A nanobody against a bacterial DUF3574 domain-containing protein

The binder covered a patch of strands and loops on a bacterial DUF3574 domain-containing protein, where aromatic and aliphatic side chains lay among arginines and acidic residues. All structures and effects on binding described here were computed estimates, and none was measured.

Target sequence: MTKELAEQLGARKNASTLLVLFIPSVDRYGVAIDQDAWVERALSFLGSAFGGATAFPQAKGVWRDDGRNAELVFDAPVIVNCYTSETLIEQEIDSLRAFLLEMGSETRQGAVGLVIDRDYLEIEFPLENDPHG

Starting nanobody sequence: EVQLQASGGGFVQPGGSLRLSCAASGATFNIYTMGWFRQAPGKEREFVSAINRNDPSYHYYADSVKGRFTISRDNSKNTVYLQMNSLRAEDTATYYCAWEEGRGRYAHFDYWGQGTQVTVSS

Modelled complex:
Amino acid sequence: MTKELAEQLGARKNASTLLVLFIPSVDRYGVAIDQDAWVERALSFLGSAFGGATAFPQAKGVWRDDGRNAELVFDAPVIVNCYTSETLIEQEIDSLRAFLLEMGSETRQGAVGLVIDRDYLEIEFPLENDPHG
Amino acid sequence: EVQLQASGGGFVQPGGSLRLSCAASGATFNIYTMGWFRQAPGKEREFVSAINRNDPSYHYYADSVKGRFTISRDNSKNTVYLQMNSLRAEDTATYYCAWEEGRGRYAHFDYWGQGTQVTVSS
């Protein structure tokens, strides 16, 4: 298992959960945002909340819009990896949600996505039916 | 089918104001965003402003027009407005209204009006 592989490498397991954020380059309308500033905000938040993160160079991405004749939409996100634990994510869930909502709202996104391990999660904007949070 | 009619363009001196209107006729089900774009000769069409149909607090401006332009809407008249103040020569363009059916990660405007000309010159 994972413990056995770490022992064979002479390593210790330091984290168990991968959190991935996608920092957009444009808003929902194709207008540029200050991506560098938001990458720095993400690194500061993740570093403070989870102990560290790594931002990669700007990527090339594509999205298929199945609701609009399967049109392909290309983007240029910055991927930010953060190795953490489920326990710490639960402890910081309110601050994580607040960061994602602030980014989506201030940068005029139609949706903001993240990955926790193998699960892709998406917050859509405007926030509609959430009377109980 | 939605049909859009844009109006209110004209000739104005720098520093002047104009108000554009875009009225829709036909069924307007599932309209998510109503917006304005502009295109000057020899340039690509560019985003100007947008407002969410159901929540007007979700409204957006291109940086080049922030503080000078105000988008608003009156759903009872199926109309979106663009108040343009402090106009500059660079605002000269054909202005198009566009309405988006359905929501999504990226905007995809399904209905377009015929343009209305705005000319800012001394």
């Amino acid at each position: 298992m994972t413990k056995e592989l770490a022992e064979q490498l002479g390593a210790r397991k330091n984290a168990s959960t991968l959190l991935v954020l996608f920092i957009p380059s444009v808003d929902r309308y194709g207008v540029a945002i200050d991506q560098d500033a938001w990458v720095e905000r993400a690194l500061s938040f993740l570093g403070s909340a989870f102990g560290g993160a790594t931002a990669f160079p700007q990527a090339k991405g594509v999205w298929r819009d199945d609701g609009r004749n399967a049109e392909l939409v290309f983007d240029a996100p910055v991927i930010v990896n953060c190795y953490t634990s489920e326990t710490l994510i639960e402890q910081e869930i309110d601050s994580l949600r607040a960061f994602l909502l602030e980014m989506g709202s201030e940068t005029r996104q139609g949706a903001v996505g993240l990955v926790i391990d193998r699960d892709y999660l998406e917050i859509e904007f405007p926030l509609e039916n959430d009377p109980h949070g | 089918e939605v049909q859009l009619q844009a109006s209110g363009g004209g000739f104005v001196q720098p520093g002047g104001s104009l108000r554009l209107s875009c009225a829709a006729s036909g069924a307007t089900f599932n309209i998510y965003t109503m917006g304005w774009f502009r295109q000057a000769p020899g340039k690509e069409r560019e985003f100007v402003s947008a407002i969410n149909r159901n929540d007007p607090s979700y409204h957006y401006y291109a940086d080049s027009v922030k503080g000078r332009f105000t988008i608003s809407r009156d759903n009872s008249k199926n109309t979106v407005y663009l108040q343009m103040n402090s106009l500059r020569a660079e605002d000269t363009a054909t202005y198009y209204c566009a309405w988006e059916e359905g929501r999504g990660r990226y905007a995809h405007f399904d209905y377009w009006g015929q343009g209305t000309q705005v000319t800012v010159s001394s």

Residues were numbered sequentially along each chain, without an antibody numbering scheme. At the start, the binder's CDR3 reached from the target's Arg28 and Arg68 across Trp63 to the acidic Glu122 and Glu128. CDR1, CDR2 and nearby framework residues met the target's Tyr29 and Pro126. Each mutant was compared with the parent, the best design at that point.

When the binder was mutated by Y58I, it was predicted to bind less strongly. Binder Tyr58, in CDR2, had rested on target Pro126, and isoleucine still did. However, binder Tyr32 and Arg105 each lost a hydrogen bond to the target backbone. A flat ring may have suited the proline better than a branched chain. The starting design remained the parent.

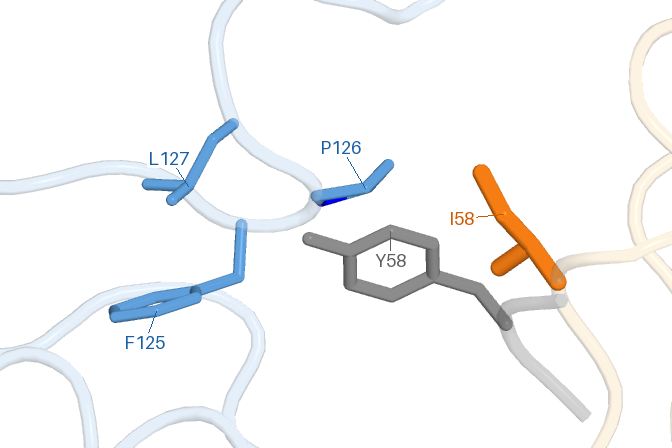
Y58I near target Phe125, Pro126 and Leu127, with the old side chain in gray, the new one in orange and target residues in blue. Only one of the repeated predictions is pictured each time, with dashes for its possible hydrogen bonds; the text follows the consensus of the predictions, so the two can differ.

Where Y106D was made, predicted affinity fell steeply. Binder Tyr106, in CDR3, had lain against target Val73 and Asp75 and hydrogen-bonded to the latter. The mutant could not be placed reliably on the target. Aspartate probably failed both by removing the ring and by bringing negative charge toward Asp75.

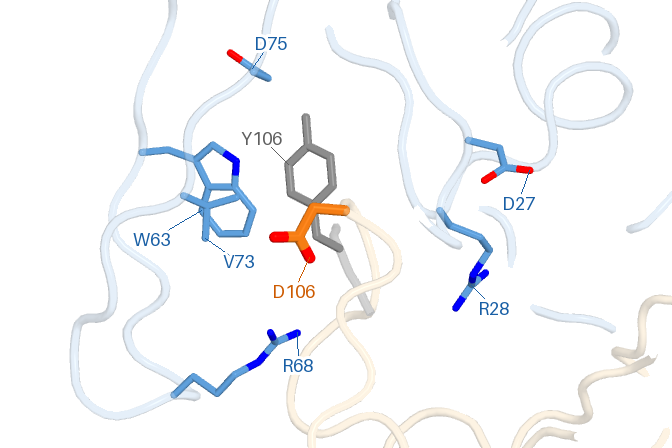
Y106D with target Trp63, Val73 and Asp75.

Once Y58R/Y106F/H108R was in the sequence, computed affinity was far lower, and the binding position became uncertain. The mutations removed the binder's ring from target Pro126, the hydroxyl that could bond to target Asp75, and the CDR3 histidine that had touched target Arg68 and hydrogen-bonded to Glu71. Their separate costs could not be assigned.

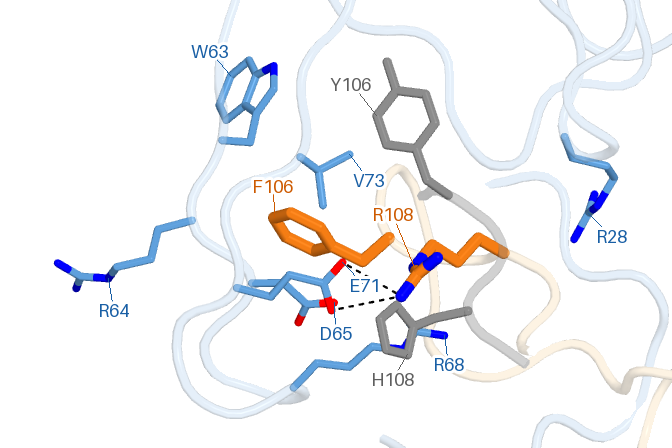
Y106F and H108R with target Trp63, Arg68, Glu71 and Val73.

Against the parent, Y58D/G102T/R103Q likely lost heavily on predicted binding. No dependable complex emerged. In CDR3, binder Gly102 had only grazed target Arg68, but Arg103 had formed a salt bridge with target Glu128 and hydrogen bonds to the backbone of Phe125 and Pro126. Neutral glutamine could not supply that bridge, and the ring at binder position 58 was gone as well.

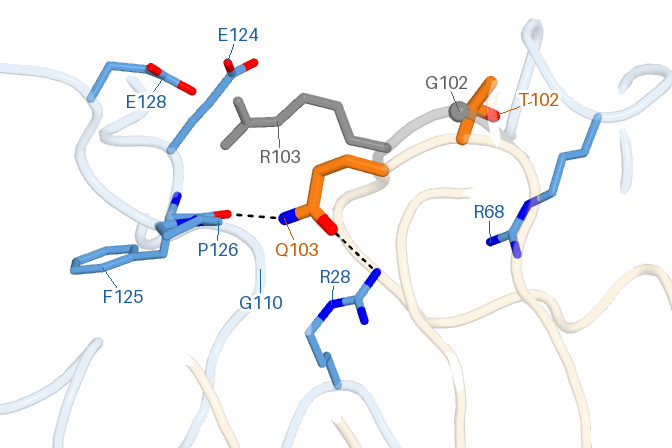
R103Q and G102T with target Arg68, Phe125, Pro126 and Glu128.

The model indicated improved binding for F29S/Y58F/Y106W. Binder position 29, in CDR1, had no persistent target contact before or after. Binder Phe58 kept target Pro126 and added Ser105 and Phe125. Binder Trp106 gave up the hydrogen bond to target Asp75 but still covered Val73 and Asp75, reached Trp63, and bonded through its backbone to Arg28. Broader aromatic packing was a plausible explanation, though no single mutation could be credited. This mutant became the parent.

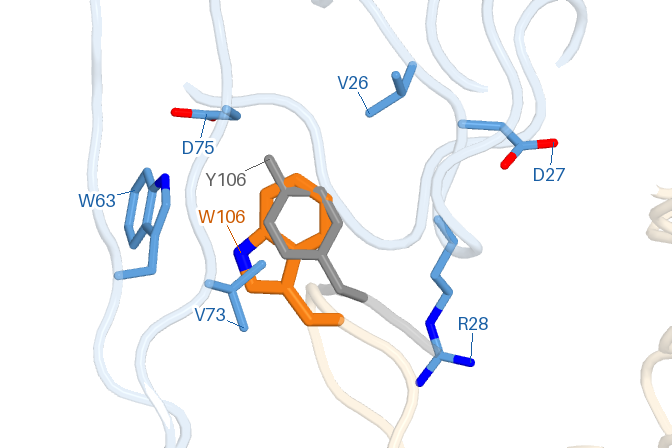
Y106W with target Arg28, Trp63, Val73 and Asp75.

With Y32F/R103A/R105Q, the binder was expected to bind much less strongly. In CDR1, binder Phe32 kept target Pro126 but lost the tyrosine's contact with Arg28 and its hydrogen bond to the Phe125 backbone. Binder Ala103 made no lasting contact. Binder Arg105, in CDR3, had packed on target Trp63 and Ala111, hydrogen-bonded to Tyr120 and the Ala111 backbone, and paired with Glu122, whereas glutamine merely touched Ala111. Much of the polar network had disappeared at once.

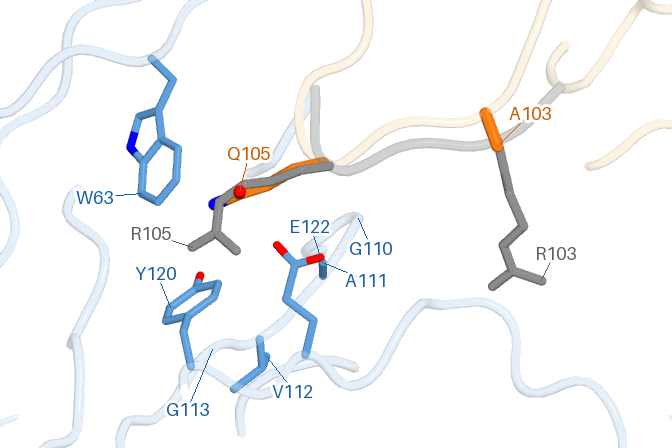
R105Q and R103A with target Trp63, Ala111, Tyr120 and Glu122.

Where R103K was introduced, modelled affinity slipped. In this parent, binder Arg103 bridged both Glu124 and Glu128 of the target and bonded to the backbone of Phe125 and Pro126. Lysine engaged only Glu124. Positive charge alone therefore seemed insufficient, probably because arginine's broad guanidinium group can serve several acceptors together.

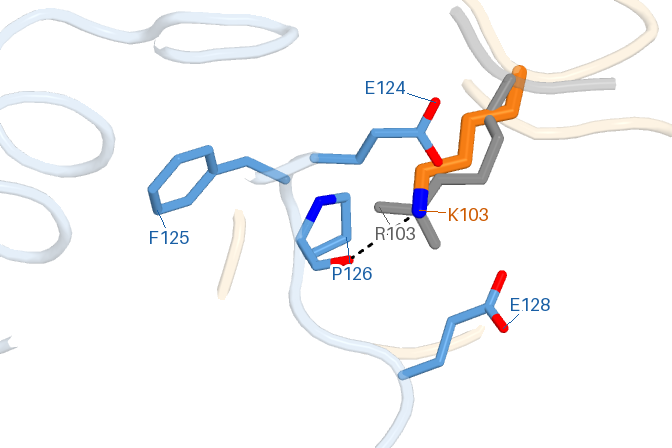
R103K with target Glu124, Phe125, Pro126 and Glu128.

With H59D/R103Y/R105G in place, predicted affinity was much lower, and no trustworthy pose was found. Binder His59, in CDR2, had made a backbone hydrogen bond to target Arg108. The mutant added an acid there and removed both arginines that had paired with the target's glutamates, which plausibly spoiled the charge match.

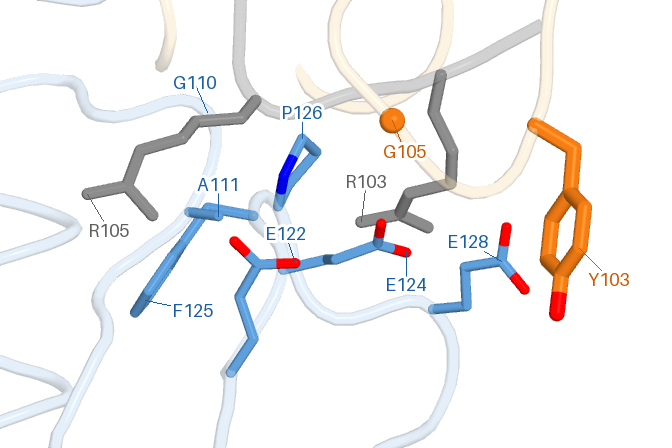
R103Y and R105G laid onto the parent's pose, with target Glu122, Glu124 and Glu128.

Compared with the parent, A50S/R103K/G104S was predicted to lose by a wide margin. In CDR2, binder Ser50 touched target Tyr29 as alanine had and added a hydrogen bond, while binder Thr33 lost its own bond to that tyrosine. Binder Ser104 preserved the glycine's backbone bond to target Arg28. Binder Lys103 touched target Glu124 and Phe125 and bonded to the Pro126 backbone, but formed no salt bridge. The drop exceeded that for R103K alone, so one or both serines probably contributed.

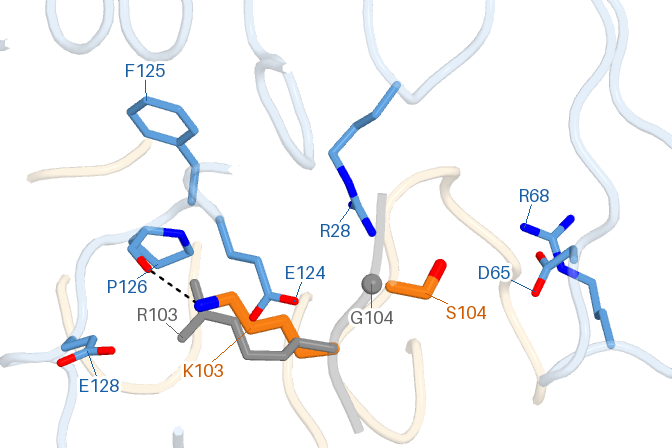
R103K and G104S with target Arg28, Glu124, Pro126 and Glu128.

For Y32L, the model indicated severely impaired binding. Binder Tyr32 had packed against target Arg28 and Pro126 while bonding to the Phe125 backbone, and leucine held none of these contacts. Binder Asp55 and Phe58 also lost contact with target Pro126 and Ser105, respectively. The tyrosine's reach and hydroxyl appeared to tie two target loops to the binder.

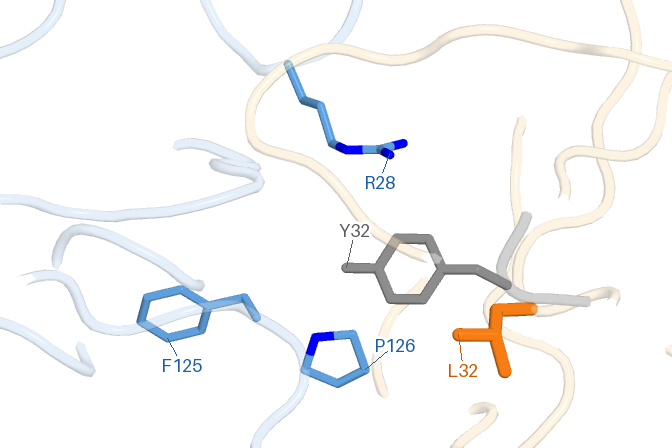
Y32L with target Arg28, Phe125 and Pro126.

When given D55H/G104S/A107V, the binder was predicted to bind far more weakly, with no well-defined position. Binder Asp55, in CDR2, had touched target Pro126, while Gly104 and Ala107 had sat against the target loop carrying Arg28 and Tyr29. Larger side chains may have crowded this part of CDR3, although the mutations were not separated.

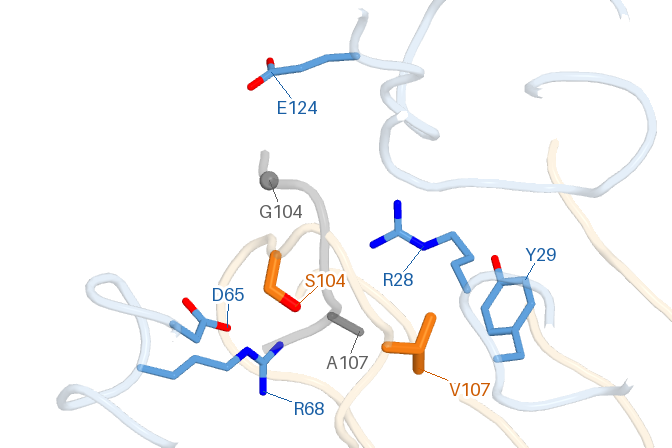
A107V and G104S with target Arg28, Tyr29 and Arg68.

Where A50T was made, computed affinity declined. Binder Thr50 kept the alanine's packing on target Tyr29 and added a hydrogen bond, but binder Thr33 lost its bond to the same residue, as it had in the Ser50 mutant. Binder Asn52 and Asp55 also came away from target Pro126. The new hydroxyl seemed to exchange one bond for another without a net benefit.

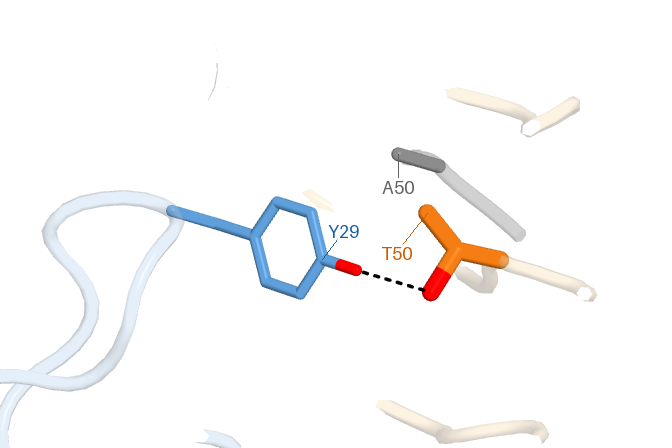
A50T with target Tyr29.

Once A50G/D55S/R105S was present, expected affinity was far lower, and the complex could not be modelled convincingly. The mutations trimmed binder side chains that had touched target Tyr29 and Pro126 and removed the arginine spanning target Trp63, Tyr120 and Glu122. Serine's inability to reach across that site was a likely contributor, but was not tested alone.

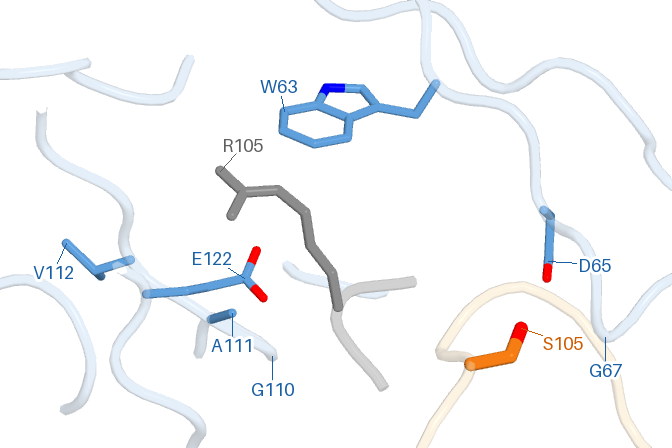
R105S laid onto the parent's pose, with target Trp63, Ala111 and Glu122.

Against the parent, Y32N/R103Y/F109L likely suffered a large loss in predicted binding. Its placement was unreliable, leaving only the old contacts as a guide. Binder Tyr32 and Arg103 had both held the target backbone around Phe125, and each had already proved sensitive to single mutations. The effect of replacing binder Phe109, a CDR3 residue resting on target Tyr29, could not be distinguished.

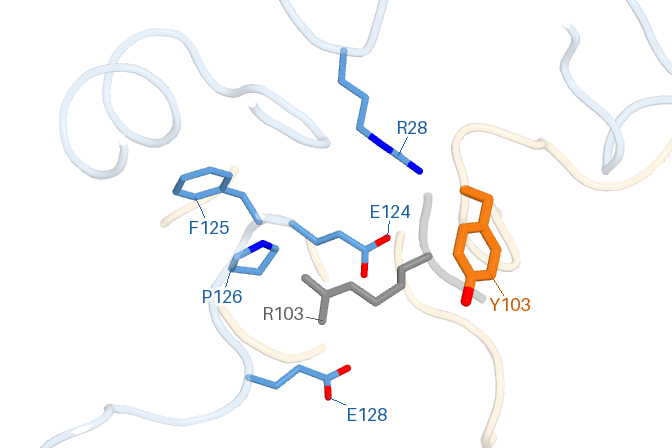
R103Y laid onto the parent's pose, with target Glu124, Phe125 and Glu128.

The model pointed to greatly impaired binding for Y32L/F58I/F109I, with no credible pose. Aliphatic chains replaced the binder rings that had met target Arg28, Tyr29, Ser105, Phe125 and Pro126. Y32L had been very costly alone, and isoleucine at binder position 58 had fared worse than tyrosine, so the result said little about position 109.

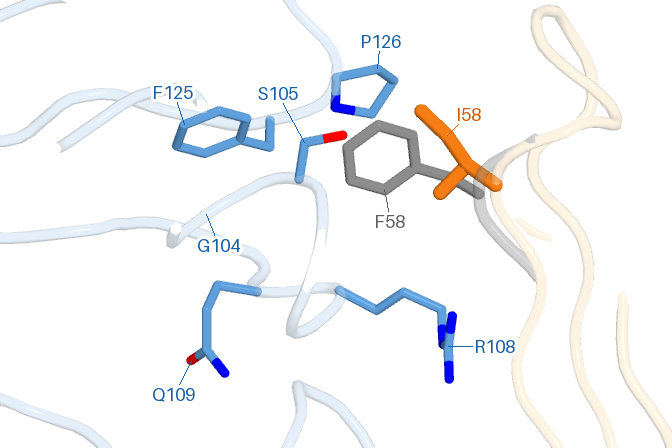
F58I laid onto the parent's pose, with target Ser105, Phe125 and Pro126.

When the binder was mutated by F109M, it was predicted to bind more strongly. Binder Phe109 had packed on target Tyr29, whereas methionine only brushed it. Binder Thr33 switched from hydrogen bonding to packing against Tyr29, Trp106 reached target Val26, and Arg103 moved a hydrogen bond from the backbone of target Phe125 to that of Glu124. Methionine's own contacts did not explain the gain, though its flexibility may have let its neighbours settle. This mutant became the parent.

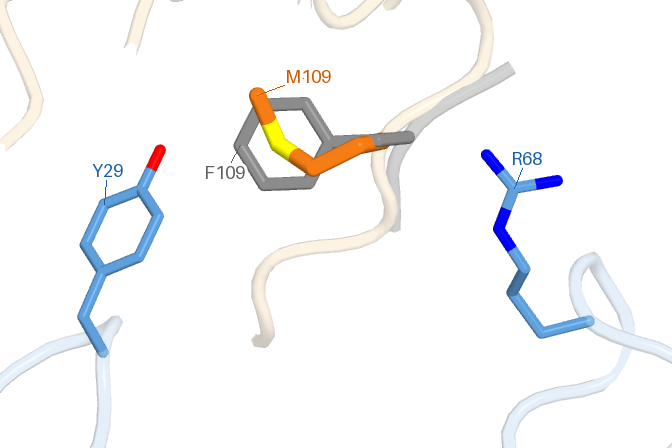
F109M with target Tyr29 and Arg68.

Where H108R was made, predicted affinity dropped sharply. Binder His108 had packed on target Arg68. Arginine kept that contact and added a backbone hydrogen bond to it and a salt bridge with target Glu71, but also placed positive charge beside Arg68. Binder Arg105 lost its bond to the target's Ala111 backbone. Repulsion probably outweighed the new pairing.

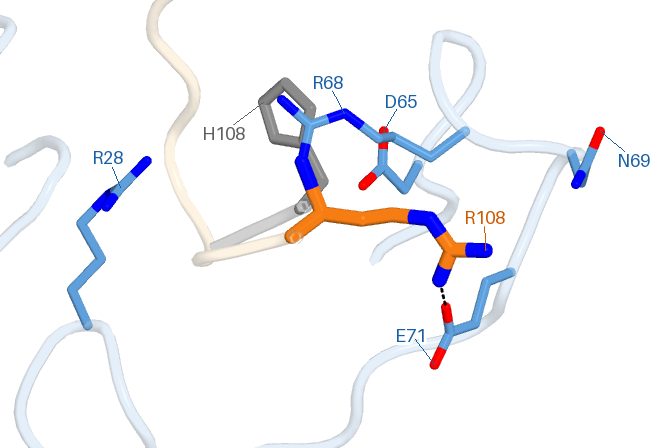
H108R with target Arg68 and Glu71.

Once H59E was in the sequence, modelled affinity was much lower. Binder Glu59 retained the histidine's backbone hydrogen bond to target Arg108, so the local contact did not explain the loss. Nearby, binder Asn52 and Asp55 left target Pro126 and Phe58 left target Ser105, suggesting that CDR2 had shifted.

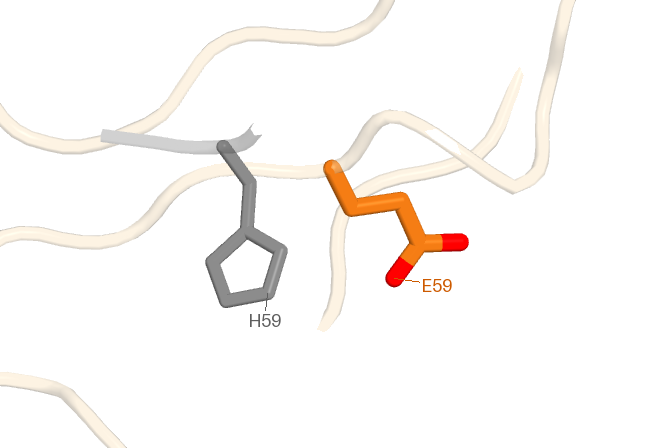
H59E, with no target residue near enough to be drawn.

The best design carried F29S/Y58F/Y106W/F109M. It was predicted to bind far better than the starting nanobody, and its modelled interface was well defined.

Final sequence: EVQLQASGGGFVQPGGSLRLSCAASGATSNIYTMGWFRQAPGKEREFVSAINRNDPSFHYYADSVKGRFTISRDNSKNTVYLQMNSLRAEDTATYYCAWEEGRGRWAHMDYWGQGTQVTVSS

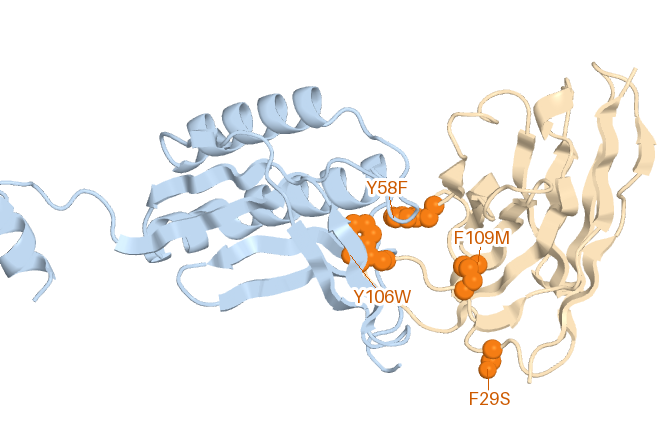
The final complex, with the target in pale blue, the binder in pale orange and side chains that differ from the start as orange spheres.

The predictions favored a binder that combined aromatic packing with well-placed arginines. Binder position 103 was best served by arginine, which paired with target Glu124 and Glu128 and bonded to the nearby backbone. Binder Arg105 spanned target Trp63, Ala111, Tyr120 and Glu122, although it was only ever replaced alongside other residues. Tyrosine was favored at binder position 32, between target Arg28 and Pro126. Rings suited binder positions 58 and 106, with phenylalanine over target Phe125 and Pro126 and tryptophan over Trp63 and Val73 in the best design. Around target Tyr29, the predictions preferred a small, nonpolar Ala50 and a flexible Met109 on the binder, and more tentatively supported keeping Gly104 and Ala107 small.

They argued against acids at binder positions 59 and 106, arginine at 108 beside target Arg68, lysine at 103, and aliphatic replacements for the rings at 32 and 58. An added hydrogen bond or salt bridge did not improve predicted binding when it came with a nearby like charge or the loss of existing contacts.